# Redesigning a minibinder for AmmeMemoRadiSam system protein A

The target is bacterial AmmeMemoRadiSam system protein A: MDAPLQLLDDSEQQFVLDVARKTIIEYVTNGQTPDFASANTKFSQKRGAFVTLHEKSGALRGCIGYVEPIKPLLQTITDMAIACATRDPRFEPVTPDEFPNLDLEVSVLTPLEQIRDIGKIQVGKHGLMIRKGYYSGLLLPQVAAEFGWDRAQFLRETSRKAGLPGDAWKESDAKLYIFSAQVFGGSLL

The starting design is a 67-residue minibinder: MQKFKDLVISMEDPNLLMLIDEDGKDYIVRREVEDGRVVFVVADPPNKGRVIVLDEDFEAKEIYERQ

Here is the predicted structure of the unmutated complex.
């Protein structure tokens, strides 16, 4: 008898976005990690999340997160905001003079559900994750919808994302998972 | 031996992962192939360049510093 997953409403999304925003600004500027508290029990649920920064041109500036619900949501957002801005090895750490040129996006994920029946995949609603040995990869729900993929293409592209052959999802040692995401964003400043 | 949980952390780069130890400390690592075996190389300070070799249960077999 598990409690149903509680999605974030618009004001809750704005609060989470503000947590990420303030964390990046304070950490990058002062090396300080803000401490946030809320009585809202949704924020104490363990959730996976991604924090993404883009330049206003649309160019990626950083994107770090994790899909697995191992920490309470606010801790996940705080940790991933700092990691996105300062620990993405593809980019130099963000500097304060960049702030006016950055947009922030947060993706809050539902817990991963392992599936054995690919018929459970709802293209447009679900993201996919594949795991096989040391390899893993995922695609968010909107990716399949944006490209107009059917389920077979979605499975193929998720496998390739993990660095696996496109038919790896058929292997008995491959594990498939579905999830959903709420995605919201705004200017960093 | 130290156990890790691995996490997918990048939608763009499948070789970029997070390892989390039993104490909750995390490391951003890059999955690489070195001498025919899979290794995980710490990619962020302060431990950048540390190499972690894991068994099938994600328990550390070796940890060394890349020179």
């Amino acid at each position: 008898m598990d409690a149903p997953l509680q999605l974030l409403d618009d004001s809750e999304q704005q609060f989470v976005l503000d947590v990420a925003r303030k964390t990046i600004i304070e950490y990058v500027t002062n090396g300080q990690t803000p401490d946030f508290a809320s009585a809202n029990t949704k924020f104490s649920q363990k959730r996976g999340a991604f924090v993404t920064l883009h330049e206003k041109s649309g160019a990626l500036r950083g994107c770090i997160g994790y899909v697995e619900p191992i920490k309470p949501l606010l801790q996940t957002i705080t940790d991933m905001a700092i990691a996105c801005a300062t620990r993405d090895p593809r980019f130099e750490p963000v500097t304060p003079d960049e702030f006016p040129n950055l947009d922030l996006e947060v993706s809050v994920l539902t817990p991963l559900e392992q599936i054995r029946d690919i018929g459970k995949i709802q293209v447009g609603k679900h993201g996919l994750m594949i795991r096989k040995g040391y390899y893993s990869g995922l695609l968010l729900p909107q990716v399949a919808a944006e490209f107009g993929w059917d389920r077979a293409q979605f499975l193929r592209e998720t496998s390739r994302k993990a660095g696996l052959p496109g038919d790896a999802w058929k292997e008995s040692d491959a594990k498939l998972y579905i999830f959903s995401a709420q995605v919201f964003g705004g200017s960093l400043l | 031996m130290q156990k890790f949980k691995d996490l997918v952390i990048s939608m763009e780069d499948p070789n970029l992962l997070m390892l989390i130890d039993e104490d909750g400390k995390d490391y951003i690592v890059r999955r690489e192939v070195e001498d025919g075996r899979v290794v995980f190389v710490v990619a962020d300070p302060p431990n950048k360049g540390r190499v972690i070799v894991l068994d099938e249960d994600f328990e550390a077999k070796e940890i060394y510093e890349r020179q």

All structures and binding effects described here are computed, not measured.

## The first strand and the loop that follows

The starting design is our first reference. Its V8 rests against target S136 and L138, M11 against target F50 and L140, and M18 against target Y66. Is V8P+M11A+M18R predicted to bind better, worse or the same?

Far worse. The variant cannot be placed reliably on the target, leaving no contacts to interpret. Proline lacks a backbone NH and may disrupt the first strand, but this step cannot separate the three mutations.

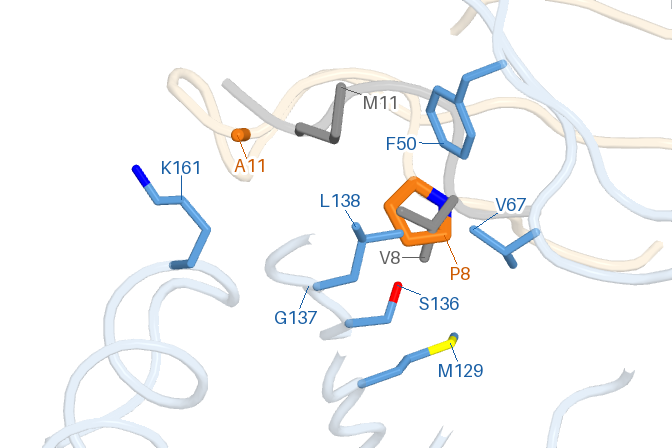
V8P+M11A near target F50, S136 and L138, with old side chains in gray, new ones in orange and target residues in blue. Only one of the repeated predictions is pictured each time, with dashes for its possible hydrogen bonds; a bond that most other predictions lack is treated as absent in the text.

Binder M11 also hydrogen-bonds through its backbone to target K161. In other loops, D44 forms a salt bridge with target R87, and D55 grazes target Y134. Judge M11Y+D44Q+D55Y: does predicted binding drop?

No, it holds about steady, and the reference stays. Y11 keeps methionine's contacts and adds target C63, Q44 lies against R87 without the charge pairing, and Y55 still only grazes Y134. Position 11 seems to have room for a ring.

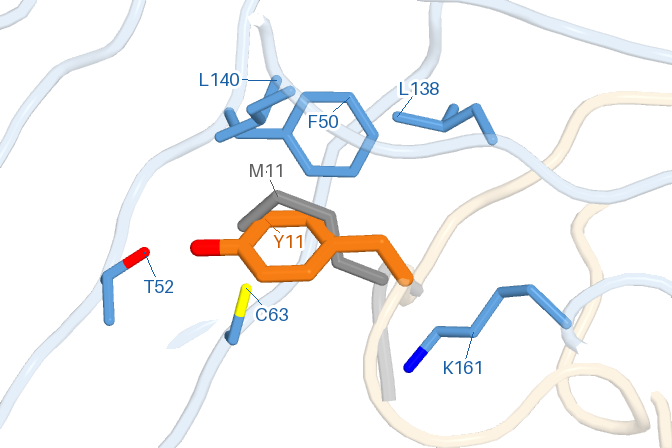
M11Y among target F50, C63, L140 and K161.

On the binder's first strand, D6 makes a salt bridge with target R131. Can I order D6L without worrying about losing binding?

Yes, binding is predicted to improve, and D6L joins the reference. L6 settles against target Y134, while binder I9 gains contact with target Y66. Covering an aromatic ring with a nonpolar side chain is probably worth more here than a salt bridge that competes with water.

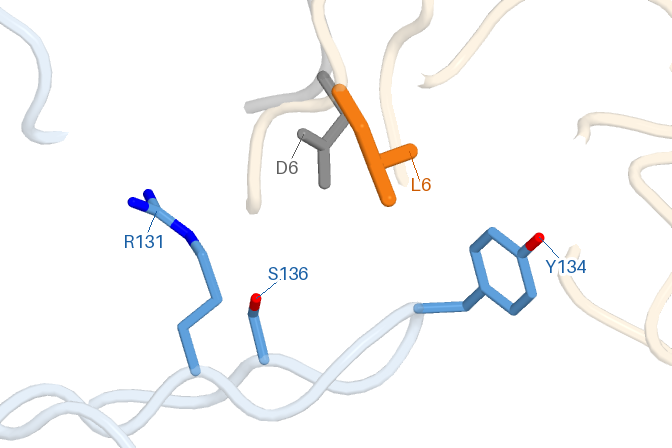
D6L beside target R131, Y134 and S136.

Binder M11 now touches target F50, L138 and L140, P14 meets target A162, and D26 on the third strand pairs with target R87. Does M11G+P14Y+D26E come out better, worse or the same?

Far worse, by prediction. G11 makes only faint contact and loses the backbone bond to target K161, while Y14 lies on target K161 and G163. E26 switches to target Y66 and K71, close to the like charge of target D79. A floppier loop and charge repulsion are both plausible causes.

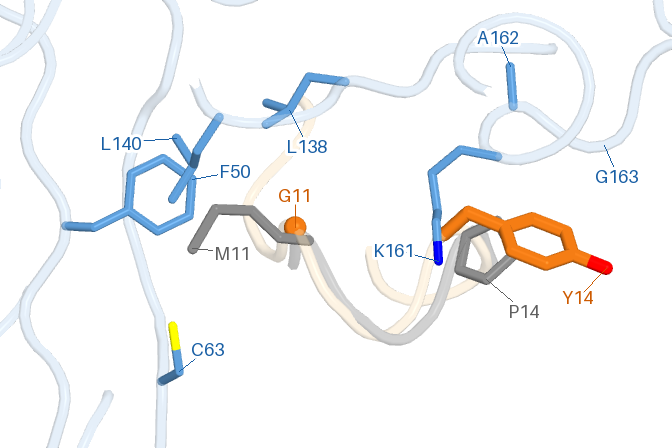
M11G+P14Y with target F50, L140, K161, A162 and G163.

Binder L6 covers target Y134, the loop residue E12 pairs with target R90, and I28 on the third strand lies over target R87 and P89. Consider L6I+E12D+I28Q: does binding fall?

Yes, it is predicted to fall. I6 keeps Y134 and adds a backbone hydrogen bond to target R131, and D12 pairs with target R90 and K161. Q28 bonds to the backbone of R87 but leaves P89, and binder D26 trades R87 for target K71. Losing the nonpolar contact at 28 may be the cost, though it is not tested alone.

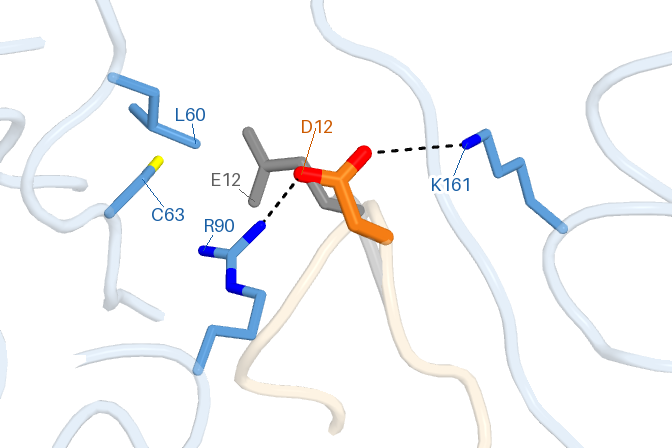
E12D near target L60, R90 and K161.

With binder L6 on target Y134, P14 on target A162 and the backbone of D55 bonded to Y134, is L6K+P14I+D55T safe to order?

No, binding is expected to drop. K6 still touches Y134 and bonds to its backbone, I14 moves to target K161, and T55 loses its hydrogen bond. That loss, or a charge in leucine's place, could be responsible.

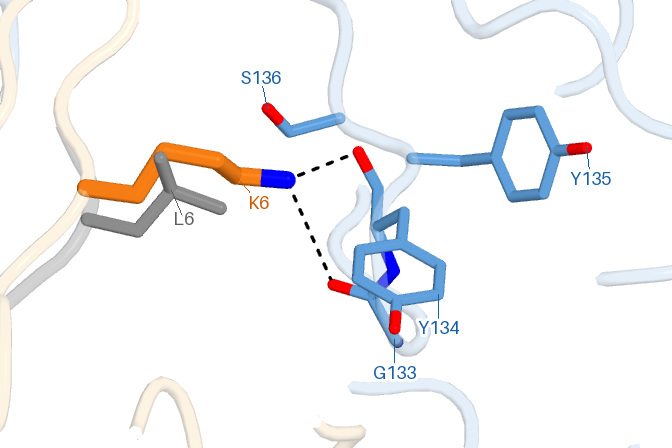
L6K alongside target G133, Y134, Y135 and S136.

Binder M11 reaches target F50, L138 and L140. Is M11A alone better, worse or the same?

About the same in predicted binding, so the reference keeps methionine. A11 gives up those contacts but retains the backbone bond to target K161. The large side chain apparently adds little, which suggests M11A was not the main problem in the first step.

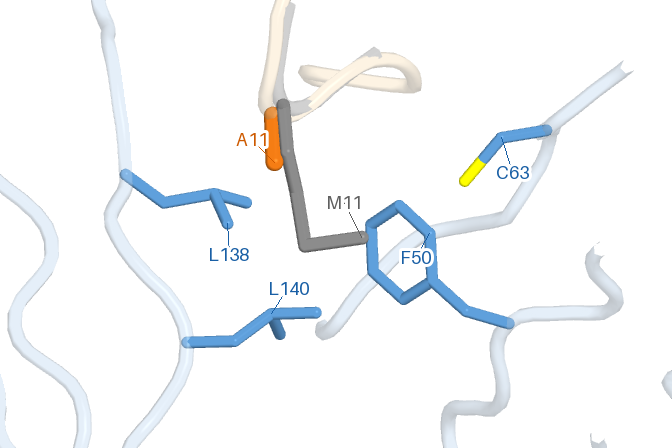
M11A facing target F50, C63, L138 and L140.

In the same loop, binder I9 nestles against target I64, G65 and Y66, with a backbone-to-backbone hydrogen bond to G65. Judge I9K: does binding weaken?

Yes, modelled binding weakens. Of those contacts, K9 keeps only I64, and new ones elsewhere, such as binder M18 on target M80, do not compensate. Isoleucine's branched, nonpolar shape probably seats the backbone where it can reach G65.

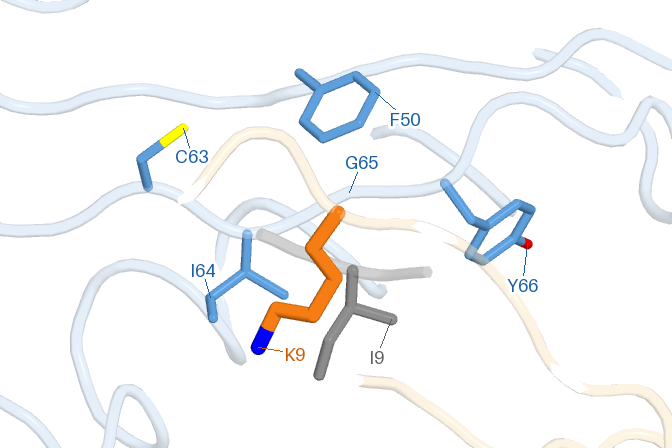
I9K next to target I64, G65 and Y66.

## Around target S136 and K161

Binder V8 lies along target S136, G137 and L138, while L17 on the second strand has no lasting target contact. R31 on the third strand touches target Y135 and bonds to the backbone of target Y134. Can I order V8R+L17F+R31M without sacrificing binding?

Yes, predicted binding improves, and all three enter the reference. R8 hydrogen-bonds to the backbones of target S136 and K161, F17 brushes Y134 and S136, and M31 stays on Y135. Binder M11 loses its backbone bond to K161. Arginine's long reach and hydrogen-bond donors suit backbone carbonyls and may explain the gain, but its share is not isolated.

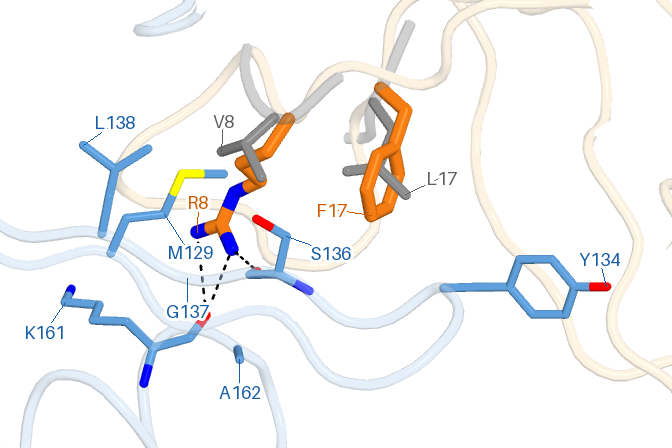
V8R+L17F with target Y134, S136, L138 and K161.

In this reference, binder K5 leans on target I70, E12 pairs with target K161, and P14 touches target A162. Is K5L+E12D+P14E better, worse or the same?

Better, by prediction, so it becomes the reference. Yet all three new residues make only glancing contact: L5 with I70, D12 with target L60 and R90, and E14 with target R160, K161 and G163. The contacts do not explain the gain, although E14 may benefit from the nearby positive charges.

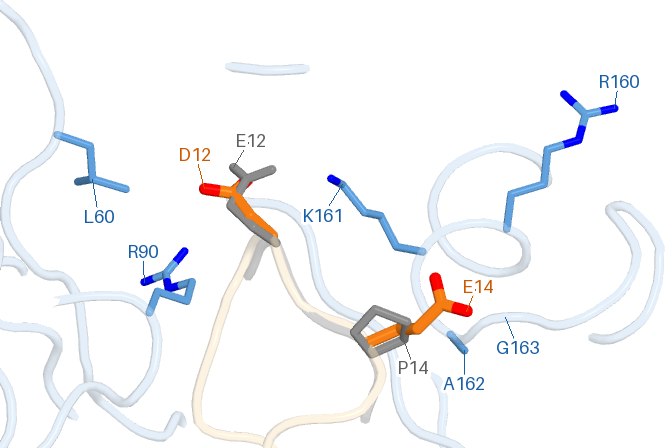
E12D+P14E near target L60, R90, R160 and K161.

Binder I9 still holds target I64, G65 and Y66, E14 hovers near target K161, and L16 on the second strand rests on target P89. Take I9M+E14W+L16F: does binding drop?

Yes, the predicted drop is large. W14 lies against target R90 and F16 keeps P89, but M9 retains only I64, and binder R8 loses its bond to target S136. The missing G65 hydrogen bond echoes I9K, making position 9 a likely contributor.

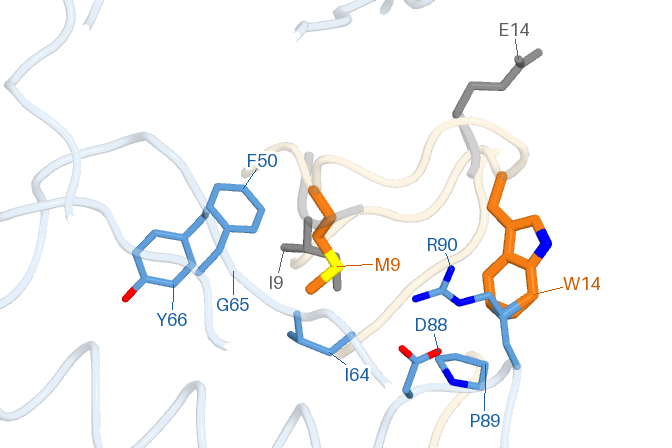
I9M+E14W with target I64, G65, Y66 and R90.

## Around target Y134 and Y135

F40, on the binder's fourth strand, presses against target Y134. Can I order F40V and expect to keep binding?

No, computed binding declines. V40 has no stable target contact, and the effect spreads: binder L6 leaves Y134, M31 leaves target Y135, and R8 loses its bond to target K161. The phenyl ring seems to support this whole patch in a way that the smaller valine cannot.

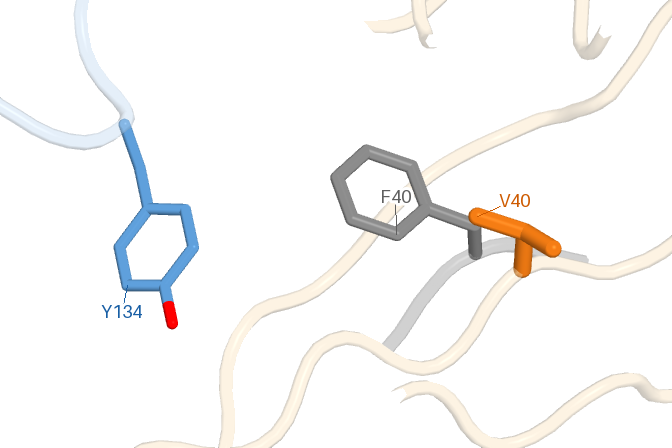
F40V opposite target Y134.

Binder V38 also touches target Y134, while I28 covers target R87 and P89, and the loop residue S10 skims target F50, G65 and R90. Does S10Y+I28D+V38F fare better, worse or the same?

Far worse in the prediction, with no dependable bound structure. The two new rings may crowd the interface, and aspartate removes a nonpolar side chain at 28. Any of these could contribute.

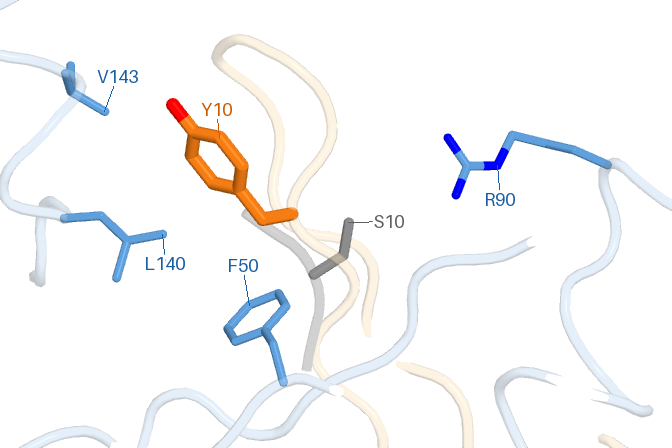
S10Y near target F50, R90, L140 and V143.

From a loop, binder F58 lies against target Y134. Judge F58Y: does binding slip?

No, it is predicted to stay about level, and the reference keeps F58. Y58 preserves the ring contact and adds a hydrogen bond to the backbone of target G133. That bond may merely replace one with water.

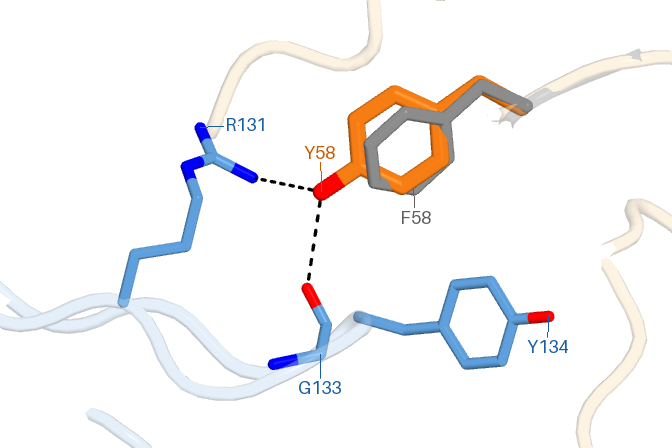
F58Y beside target R131, G133 and Y134.

Binder M31 sits on target Y135. Can I order M31R, restoring the starting residue, without losing binding?

Yes, predicted binding holds about steady, and M31 stays in the reference. R31 keeps Y135 and regains its bond to the backbone of target Y134. Either long side chain seems adequate, so the gain from V8R+L17F+R31M more likely came from position 8, position 17 or both.

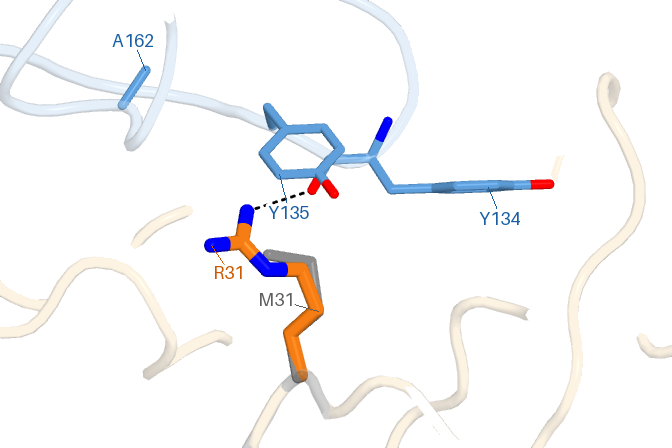
M31R with target Y134, Y135 and A162.

## Near target K161 and R90

Binder R8 bonds to the backbones of target S136 and K161, the loop residue N15 has no persistent target contact, and M31 touches target Y135. Is R8E+N15G+M31R better, worse or the same?

Worse, by prediction, although E8 looks well connected. It hydrogen-bonds to S136 and the backbones of target G137 and L138, and forms a salt bridge with K161. R31 keeps Y135 and bonds to the backbone of target A162. These contacts do not account for the loss. Since M31R alone changes little, the cost of burying glutamate or a loop loosened by glycine is a likelier cause.

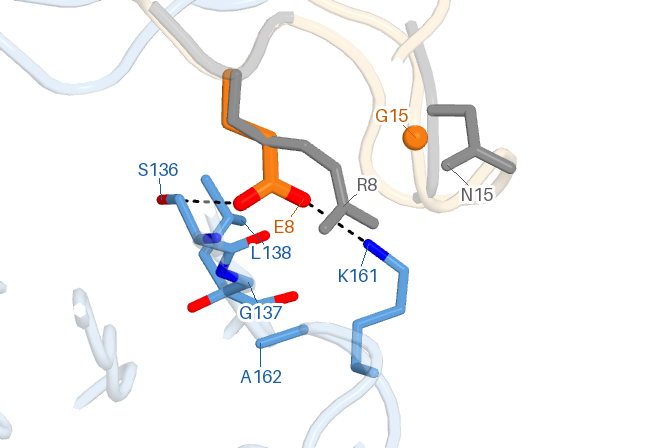
R8E+N15G with target S136, G137, L138 and K161.

Binder S10 makes only light contact with target F50, G65 and R90. Weigh up S10E: does binding drop?

Yes, predicted binding drops, so serine stays. E10 lies against R90 and forms a salt bridge with it, which leaves the result unexplained. Perhaps a larger, charged side chain fits poorly beside binder I9.

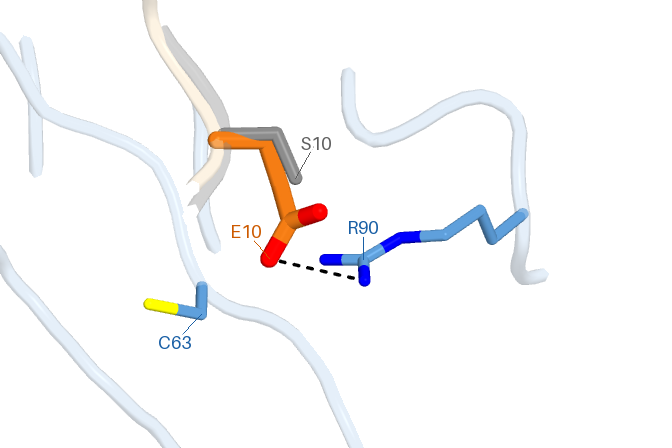
S10E near target C63 and R90.

## The whole interface

The best design carries K5L+D6L+V8R+E12D+P14E+L17F+R31M. It is predicted to bind far better than the start, with a confidently modelled interface.

Its sequence is: MQKFLLLRISMDDENLFMLIDEDGKDYIVRMEVEDGRVVFVVADPPNKGRVIVLDEDFEAKEIYERQ

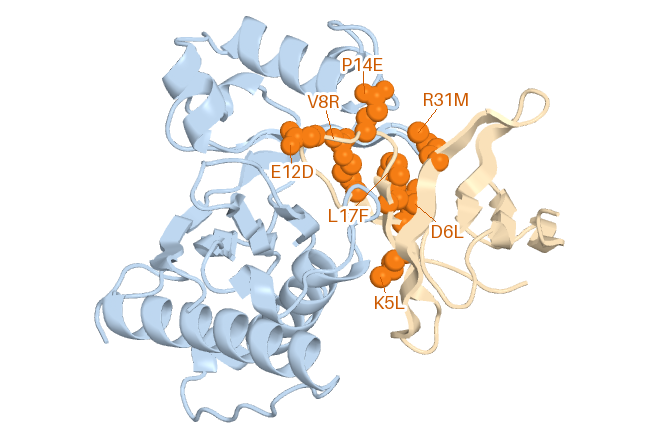
The final complex, with the target in pale blue, the binder in pale orange and side chains that differ from the start as orange spheres.

The predictions favor a nonpolar cradle for target Y134, built from binder L6, V38, F40 and F58. Single mutations support leucine over aspartate at 6 and phenylalanine over valine at 40, while 58 accepts phenylalanine or tyrosine. They also favor isoleucine at binder position 9, lying along target I64 to Y66 with its backbone bonded to G65.

Less directly, combined mutations point to arginine at binder position 8 for bonding to the target backbone, and to a nonpolar residue at 28 over target R87 and P89. Binder positions 11 and 31 are more forgiving, accepting alanine and arginine respectively.

The predictions argue against lysine at binder position 9, shrinking F40 and enlarging S10, and more tentatively against proline in the first strand or glycine in the following loop. An added salt bridge or hydrogen bond is not by itself a sign of better predicted binding to this target.